Side-chain swaps in an antibody Fv against ribosomal protein mL53

The target is large ribosomal subunit protein mL53 from Leptosphaeriaceae, possibly just one domain of it: MITRFLTDVRVTFNPFSPRSKPARLFLSLIPPNARLDGMLIDSKMLPRSSKEPASLTVKFKDGKEMHMDLDKMRITDVMAEVDRHSRQLARKEELSGN

The starting Fv is: VH: QVQLQQSDAELVKPGASVKISCKASGYNFTFDRMHWAKQKPEQGLEWIGYIDLLFDTVKYNEKFKGKATLTADKSSSTAYMQLNSLTSEDSAVYFCKRDNTNHWGQGTTLTVSS VL: DIQMTQSPASLSVSVGETVTITCRASENINNNLAWYQQKQGKSPQLLVYAASFLKDGVPSRFSGSGSGTQYSLKINSLQSEDFGSYYCQHHLNFPLTFGGGTRLEIK

Predicted structure:
Amino acid sequence: MITRFLTDVRVTFNPFSPRSKPARLFLSLIPPNARLDGMLIDSKMLPRSSKEPASLTVKFKDGKEMHMDLDKMRITDVMAEVDRHSRQLARKEELSGN
Amino acid sequence: QVQLQQSDAELVKPGASVKISCKASGYNFTFDRMHWAKQKPEQGLEWIGYIDLLFDTVKYNEKFKGKATLTADKSSSTAYMQLNSLTSEDSAVYFCKRDNTNHWGQGTTLTVSS
Amino acid sequence: DIQMTQSPASLSVSVGETVTITCRASENINNNLAWYQQKQGKSPQLLVYAASFLKDGVPSRFSGSGSGTQYSLKINSLQSEDFGSYYCQHHLNFPLTFGGGTRLEIK
Repeated sequence: MITRFLTDVRVTFNPFSPRSKPARLFLSLIPPNARLDGMLIDSKMLPRSSKEPASLTVKFKDGKEMHMDLDKMRITDVMAEVDRHSRQLARKEELSGN
Repeated sequence: QVQLQQSDAELVKPGASVKISCKASGYNFTFDRMHWAKQKPEQGLEWIGYIDLLFDTVKYNEKFKGKATLTADKSSSTAYMQLNSLTSEDSAVYFCKRDNTNHWGQGTTLTVSS
Repeated sequence: DIQMTQSPASLSVSVGETVTITCRASENINNNLAWYQQKQGKSPQLLVYAASFLKDGVPSRFSGSGSGTQYSLKINSLQSEDFGSYYCQHHLNFPLTFGGGTRLEIK
């Protein structure tokens, strides 16, 4: 998963639900130095009784944001959505001579 | 189309309080942070703090703790900043700004006059 | 807190000239730097994010560069609409801080 163009990661999930796996996996894919590189990473654990779906909000360096319902997605689907925009930014960076 | 509409300019006396509003439209207000900034004439911008509407948390620049109070009403998609114990040093233009984006309110001019 | 030192504070130049504005951070900000343009009576408008990325719609005569603690905004062949104030801002961590600004005026 391409993470170098992310500026914000905010995840909510119910740790008592088997459907929280995509949220936990997404957080585990973030490099250990991401916060030091300026990424804001926050998580909120939902109570056991919560009916609120697990969610992921990401923001990119260009200001684009994505809001994903993780109860309906596999981790591979989440990675594909994030990587689609990251690849566009990578091409833009290459063309600017960066 | 994202818009941040701020309340009108205010003229107030020293020692009073004022509450500046910022009404958001065109995006999901509850998934984002709303920042506030202060700009005095011929001076730079100062970041006041943010309210995180997803997590219901507030973070302040230490310089503005006790001066500013950030709140919001999710049902009306409106963020508020209250400024207390006003002095002439609080005379400025105040902006709301959607988190890491180029969406700013138009600014609210506060004049504190004795 | 990270201090942003911006220079020059003001600059008087003619249309067609090339201008460079600099911004120094008190510590490494790892390219977490934005440049804003502000016209009188208006809100700031983003020009450059992440030190070197132009926001969509910004003319290519603007360019951002730098790394670590030293950053620059360059404006090639100034146009009449480029006059105003310019600010750098870091977005590495909180509090967010701005440079003192650069007022760009017609000579």

The site centers on strands carrying a mix of charges, including Asp8, Arg10, Asp42, Lys44, Lys59 and Glu65. Beside them are a loop with Lys61 and Asp62 and helical stretches with Leu36, Asp37, Lys92 and Glu93. Target residues go unprefixed, while H: and L: mark the antibody's heavy and light chains, each numbered sequentially. All structures and binding outcomes here come from computation, not experiment. Each variant is compared with the baseline, the best design up to that point.

The first variant combines L:Asp56Gln in CDR-L2 with L:Leu92Gly in CDR-L3. The aspartate forms a salt bridge with Lys92, and the leucine only grazes Leu36, Asp37 and Gly38. It ranks lower, with no reliable binding pose. Losing the charge pair could be responsible, as could a loop loosened by glycine.

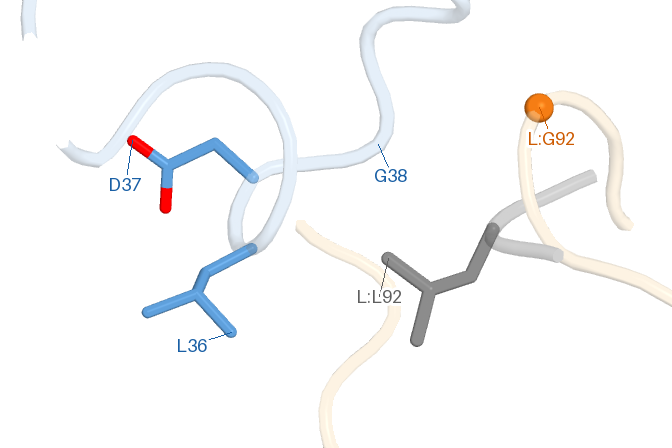
L:Leu92Gly beside Leu36, Asp37 and Gly38, with the old side chain gray, the new one orange and target residues blue. In every panel, a dashed line is a polar contact in that particular model; the text goes by what most predictions agree on, which may be fewer bonds.

H:Asp99Phe changes a CDR-H3 residue that packs and forms a salt bridge with Lys59, but also sits near the like-charged Asp8. The swap is predicted to stabilize the complex and enters the baseline. The phenylalanine rests on Leu40 and hydrogen-bonds to Lys59 through the backbone. Meanwhile H:Asp32 gains a salt bridge with Arg10, and H:Asn100 loses its hydrogen bond to Asp8. Relieving the repulsion with Asp8 probably outweighs the lost Lys59 pairing.

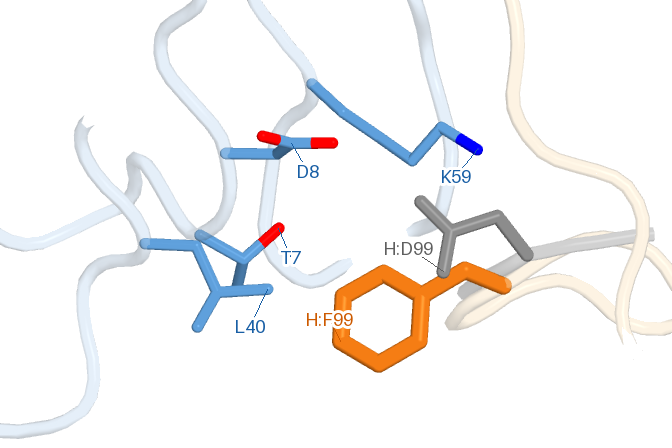
H:Asp99Phe with Thr7, Asp8, Leu40 and Lys59.

Next come H:Asp32Asn, H:Arg98Trp and L:Asn32Ile together. H:Asp32 pairs with Arg10 and Lys59 near Glu65, H:Arg98 pairs with Glu65 near Lys59, and L:Asn32 hydrogen-bonds to the Asp37 backbone. This variant ranks far lower and has no dependable pose. Stripping so much polar chemistry from a charged site is a likely cause, though no one swap can be blamed.

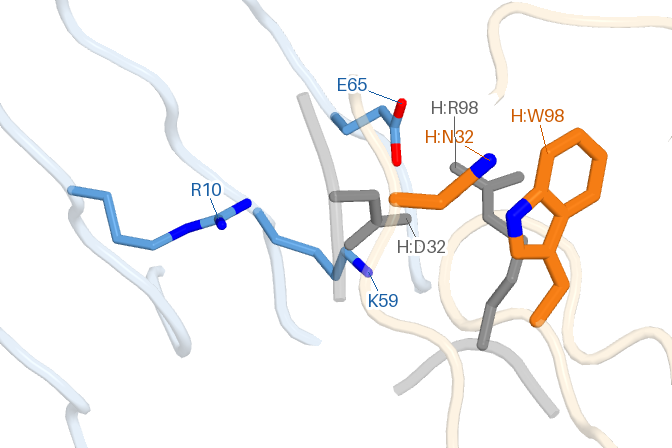
H:Asp32Asn and H:Arg98Trp laid onto the baseline pose, near Arg10, Lys59 and Glu65.

In CDR-H1, H:Phe31Ala removes a ring that lies against His67, at a position whose backbone hydrogen-bonds to Arg10. The result ranks lower. The backbone bond survives, but the His67 contact goes, and H:Asp52 now sits near the like-charged Asp42. Alanine seems too small to cover the histidine.

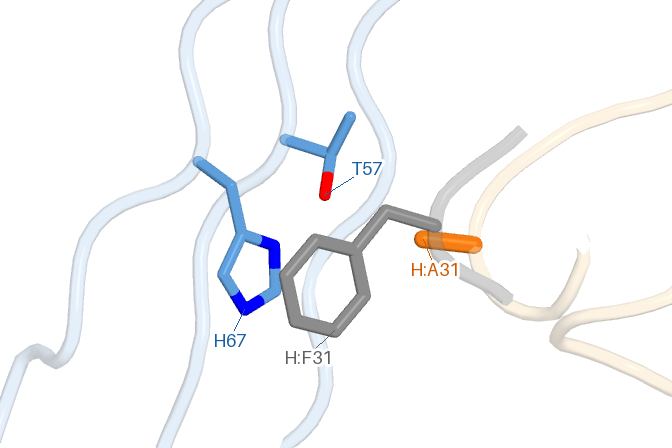
H:Phe31Ala with Thr57 and His67.

Another variant joins H:Asp52Trp, L:Tyr49Lys and L:Ala50Glu. The CDR-H2 aspartate forms a salt bridge with Arg10, the framework tyrosine packs on Lys61 and Asp62, and the alanine touches Lys61. The combination is predicted to destabilize the complex greatly, and no convincing pose emerges. Bulk in place of the Arg10 partner may be the trouble, or else the new charges where uncharged side chains met the loop.

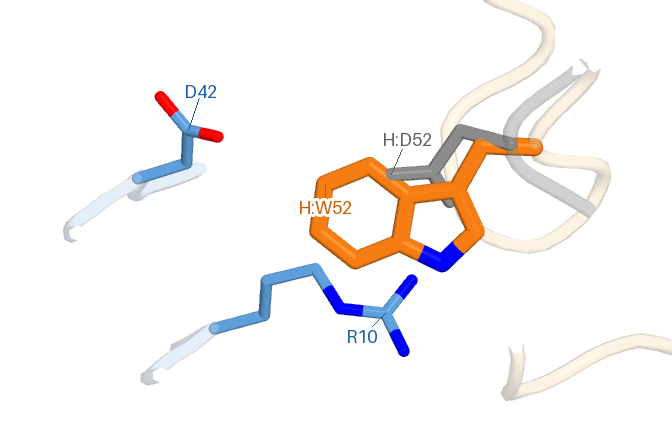
H:Asp52Trp laid onto the baseline pose, beside Arg10 and Asp42.

H:Phe99Met replaces the ring that rests on Leu40 while its backbone bonds to Lys59. The ranking is about the same, so phenylalanine stays. Methionine keeps the backbone bond, although the Leu40 contact and the bridge from H:Asp32 to Arg10 disappear. This suggests that the earlier gain owes more to removing the aspartate than to adding a ring.

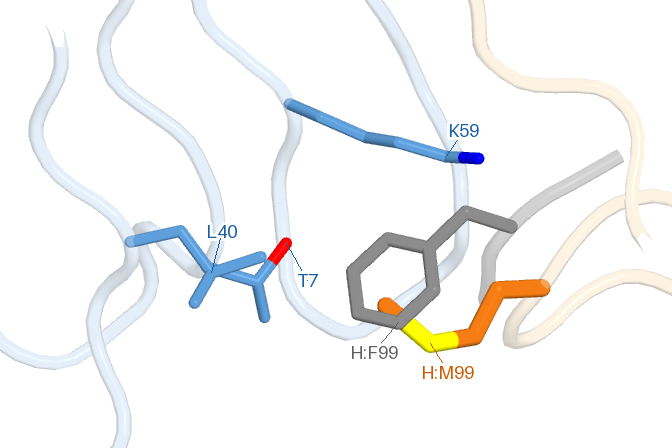
H:Phe99Met with Thr7, Leu40 and Lys59.

H:Arg33Pro alters a CDR-H1 arginine that forms salt bridges with Asp8 and Asp42 and lies against Arg10 despite their shared charge. The variant ranks far lower, with no trustworthy pose. Proline cannot pair with the acids and also restricts the backbone, so both charge and loop shape may suffer.

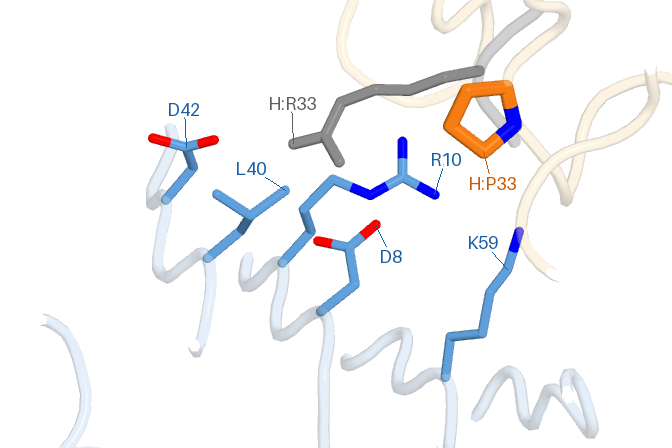
H:Arg33Pro laid onto the baseline pose, among Asp8, Arg10, Leu40, Asp42 and Lys59.

H:Asp52Glu lengthens the salt-bridge partner of Arg10 by one methylene. This is predicted to destabilize the complex severely, and the pose becomes uncertain. Since the charge is unchanged, the likely issue is reach: a longer side chain may not fit where aspartate meets the arginine.

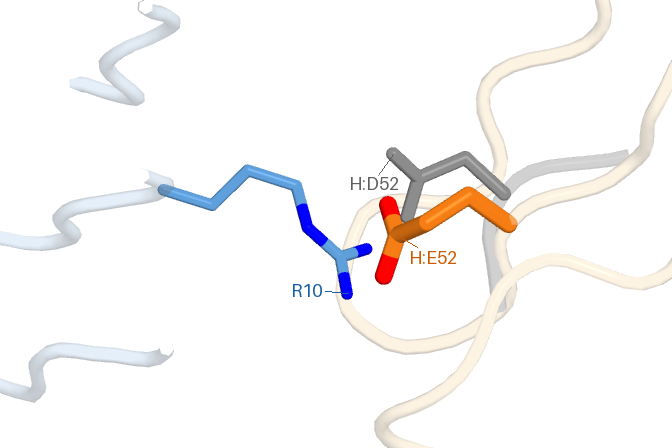
H:Asp52Glu laid onto the baseline pose, next to Arg10.

H:Leu54Tyr, H:Arg98Leu and H:Phe99Leu are made together. H:Leu54 packs on Arg10, H:Arg98 pairs with Glu65 close to Lys59, and H:Phe99 contacts Leu40 and Lys59. The set ranks far lower and yields no reliable pose. Crowding near Arg10 or the loss of the arginine could explain it, but the swaps are not separated.

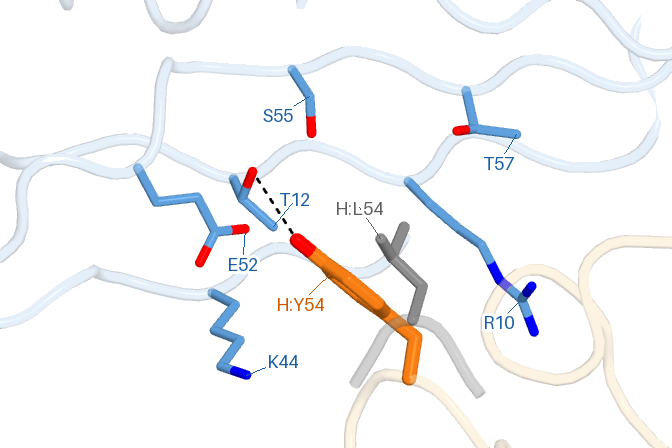
H:Leu54Tyr with Arg10, Thr12, Lys44, Glu52, Ser55 and Thr57.

The next variant pairs H:Phe55Met in CDR-H2 with L:Ser52Leu in CDR-L2. The phenylalanine lies across Arg10, Thr12, Asp42, Ser43 and Lys44, and the serine hydrogen-bonds to the target's Asn98. It ranks higher, and both swaps join the baseline. Methionine keeps those contacts except Thr12, the leucine has no lasting target contact, and H:Asp56 gains a salt bridge with Lys44. A flexible methionine may let the loop settle into that pairing, though neither swap is tested alone.

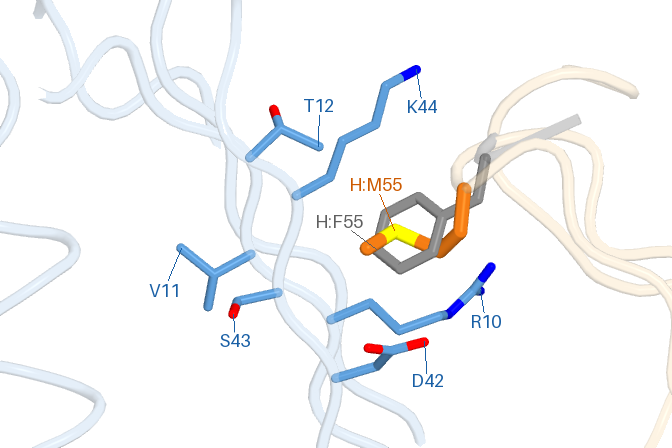
H:Phe55Met with Arg10, Val11, Thr12, Asp42, Ser43 and Lys44.

H:Phe31Tyr, L:Phe53Leu and L:Leu92Lys follow. H:Phe31 contacts His67 and, through its backbone, Arg10, while L:Phe53 packs on Glu93 and L:Leu92 on Asp37. Together they are predicted to stabilize the complex, and all are carried forward. The tyrosine keeps the old contacts, L:Leu53 touches Lys92 as well as Glu93, and L:Lys92 stays on Asp37 while hydrogen-bonding to the Leu36 backbone. Elsewhere H:Leu54 reaches Thr57 and H:Phe99 reaches Thr7, but the bridge from H:Arg98 to Glu65 and the H:Phe99 bond to Lys59 are lost. A closer light-chain fit on the helices may explain the gain, which belongs to the group.

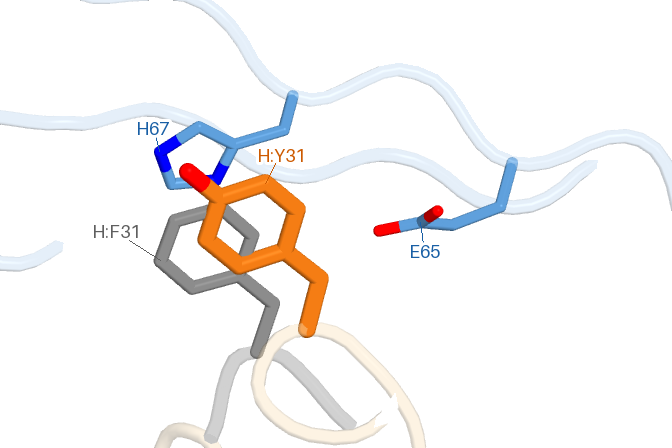
H:Phe31Tyr with Glu65 and His67.

L:Asn30Gly trims a CDR-L1 residue that only brushes Asp37 and Lys61. The ranking is essentially unchanged, and the baseline keeps asparagine. Glycine still skims Lys61, and H:Leu54 picks up a backbone hydrogen bond with Lys44. This side chain at the edge apparently contributes little.

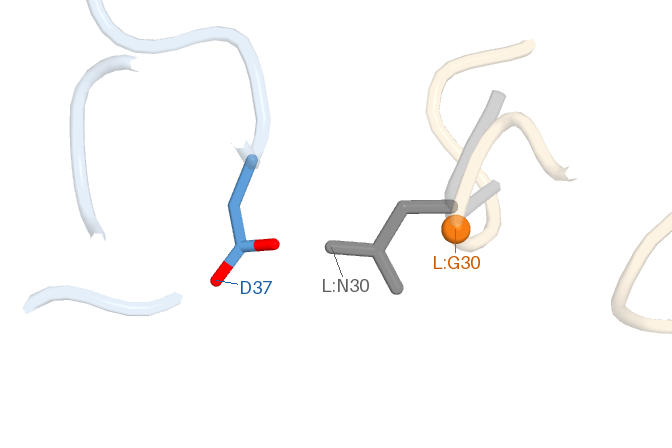
L:Asn30Gly beside Asp37.

Then come H:Tyr31Phe, H:Asp32Lys and L:Tyr49Arg. H:Tyr31 contacts Arg10 and His67, H:Asp32 pairs with Lys59, and L:Tyr49 packs on Lys61 and Asp62 while hydrogen-bonding to Lys92. This variant ranks far lower. The phenylalanine keeps the same contacts, H:Lys32 pairs with Glu65 instead, and L:Arg49 bonds to the Asp62 backbone and packs on Asp62 and Gly63. H:Phe99 regains its Lys59 bond, but the Thr7 and Thr57 contacts go. Added positive charge near the target's lysines is a plausible cause, and a new salt bridge evidently does not guarantee a better prediction.

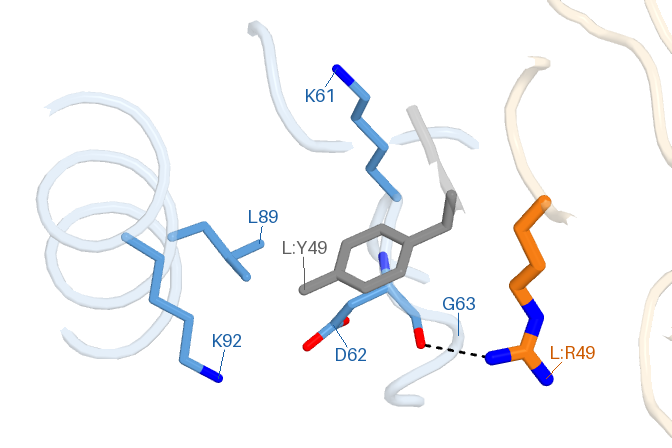
L:Tyr49Arg with Lys61, Asp62, Gly63, Leu89 and Lys92.

H:Arg98Tyr and H:Asn100Thr both change CDR-H3, where the arginine now just sits near the like-charged Lys59 and the asparagine hydrogen-bonds to the Lys61 backbone. The pair is predicted to destabilize the complex badly, leaving no credible pose. The arginine's contacts do not explain this. Threonine may miss the backbone bond, or the swaps may distort the short loop.

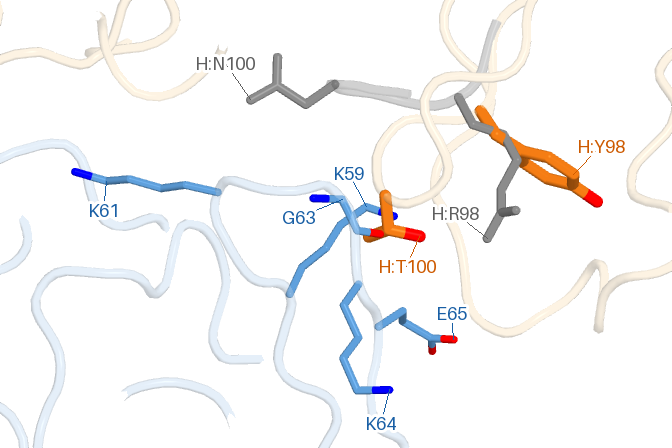
H:Arg98Tyr and H:Asn100Thr laid onto the baseline pose, near Lys59, Lys61, Gly63, Lys64 and Glu65.

H:Asp52Leu comes with H:Leu54Met. The aspartate packs and forms a salt bridge with Arg10, and the leucine touches Arg10 and Thr57. The variant ranks lower. H:Leu52 still packs on Arg10 without the charge pair, while H:Met54 leaves Arg10, keeps Thr57 and makes a backbone hydrogen bond with Lys44. New contacts from H:Tyr31 to His67, and from H:Asp32 and H:Phe99 to Lys59, do not compensate. Leucine resembles aspartate in shape, which may preserve the pose, while the weaker hold on Arg10 probably costs rank.

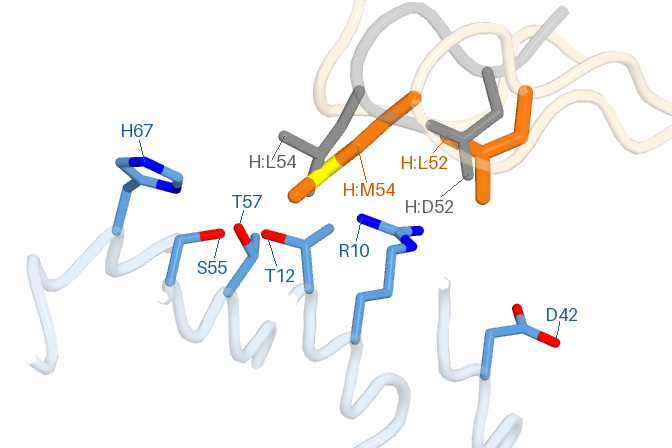
H:Asp52Leu and H:Leu54Met with Arg10, Thr12, Asp42, Ser55, Thr57 and His67.

The best design carries H:Phe31Tyr, H:Phe55Met, H:Asp99Phe, L:Ser52Leu, L:Phe53Leu and L:Leu92Lys. It ranks far higher than the start and has a confidently predicted interface. Its sequence is: VH: QVQLQQSDAELVKPGASVKISCKASGYNFTYDRMHWAKQKPEQGLEWIGYIDLLMDTVKYNEKFKGKATLTADKSSSTAYMQLNSLTSEDSAVYFCKRFNTNHWGQGTTLTVSS VL: DIQMTQSPASLSVSVGETVTITCRASENINNNLAWYQQKQGKSPQLLVYAALLLKDGVPSRFSGSGSGTQYSLKINSLQSEDFGSYYCQHHKNFPLTFGGGTRLEIK

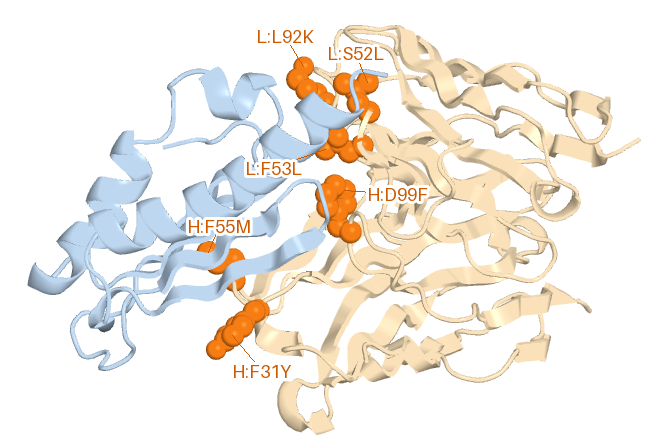
The final complex, with the target pale blue, the binder pale orange and the side chains that differ from the start as orange spheres.

For this target, the predictions favor a heavy chain built around Arg10 and its charged neighbors. Single swaps support a short acid at H:52 against Arg10, arginine at H:33 near Asp8, an aromatic ring at H:31 over His67, and an uncharged phenylalanine or methionine at H:99. With less certainty, grouped swaps favor aspartate at H:32 facing Lys59, methionine at H:55, and keeping H:Arg98 and H:Asn100. On the light chain they favor tyrosine at L:49 on the Lys61 loop, leucine at L:53 and aspartate at L:56 against the target's Lys92, and lysine at L:92 beside Leu36 and Asp37.

The predictions argue against lengthening the acid at H:52, putting proline at H:33, shrinking H:31 to alanine or placing an acid at H:99. Extra positive charge at H:32 and L:49 also looks risky, whereas L:30 appears tolerant.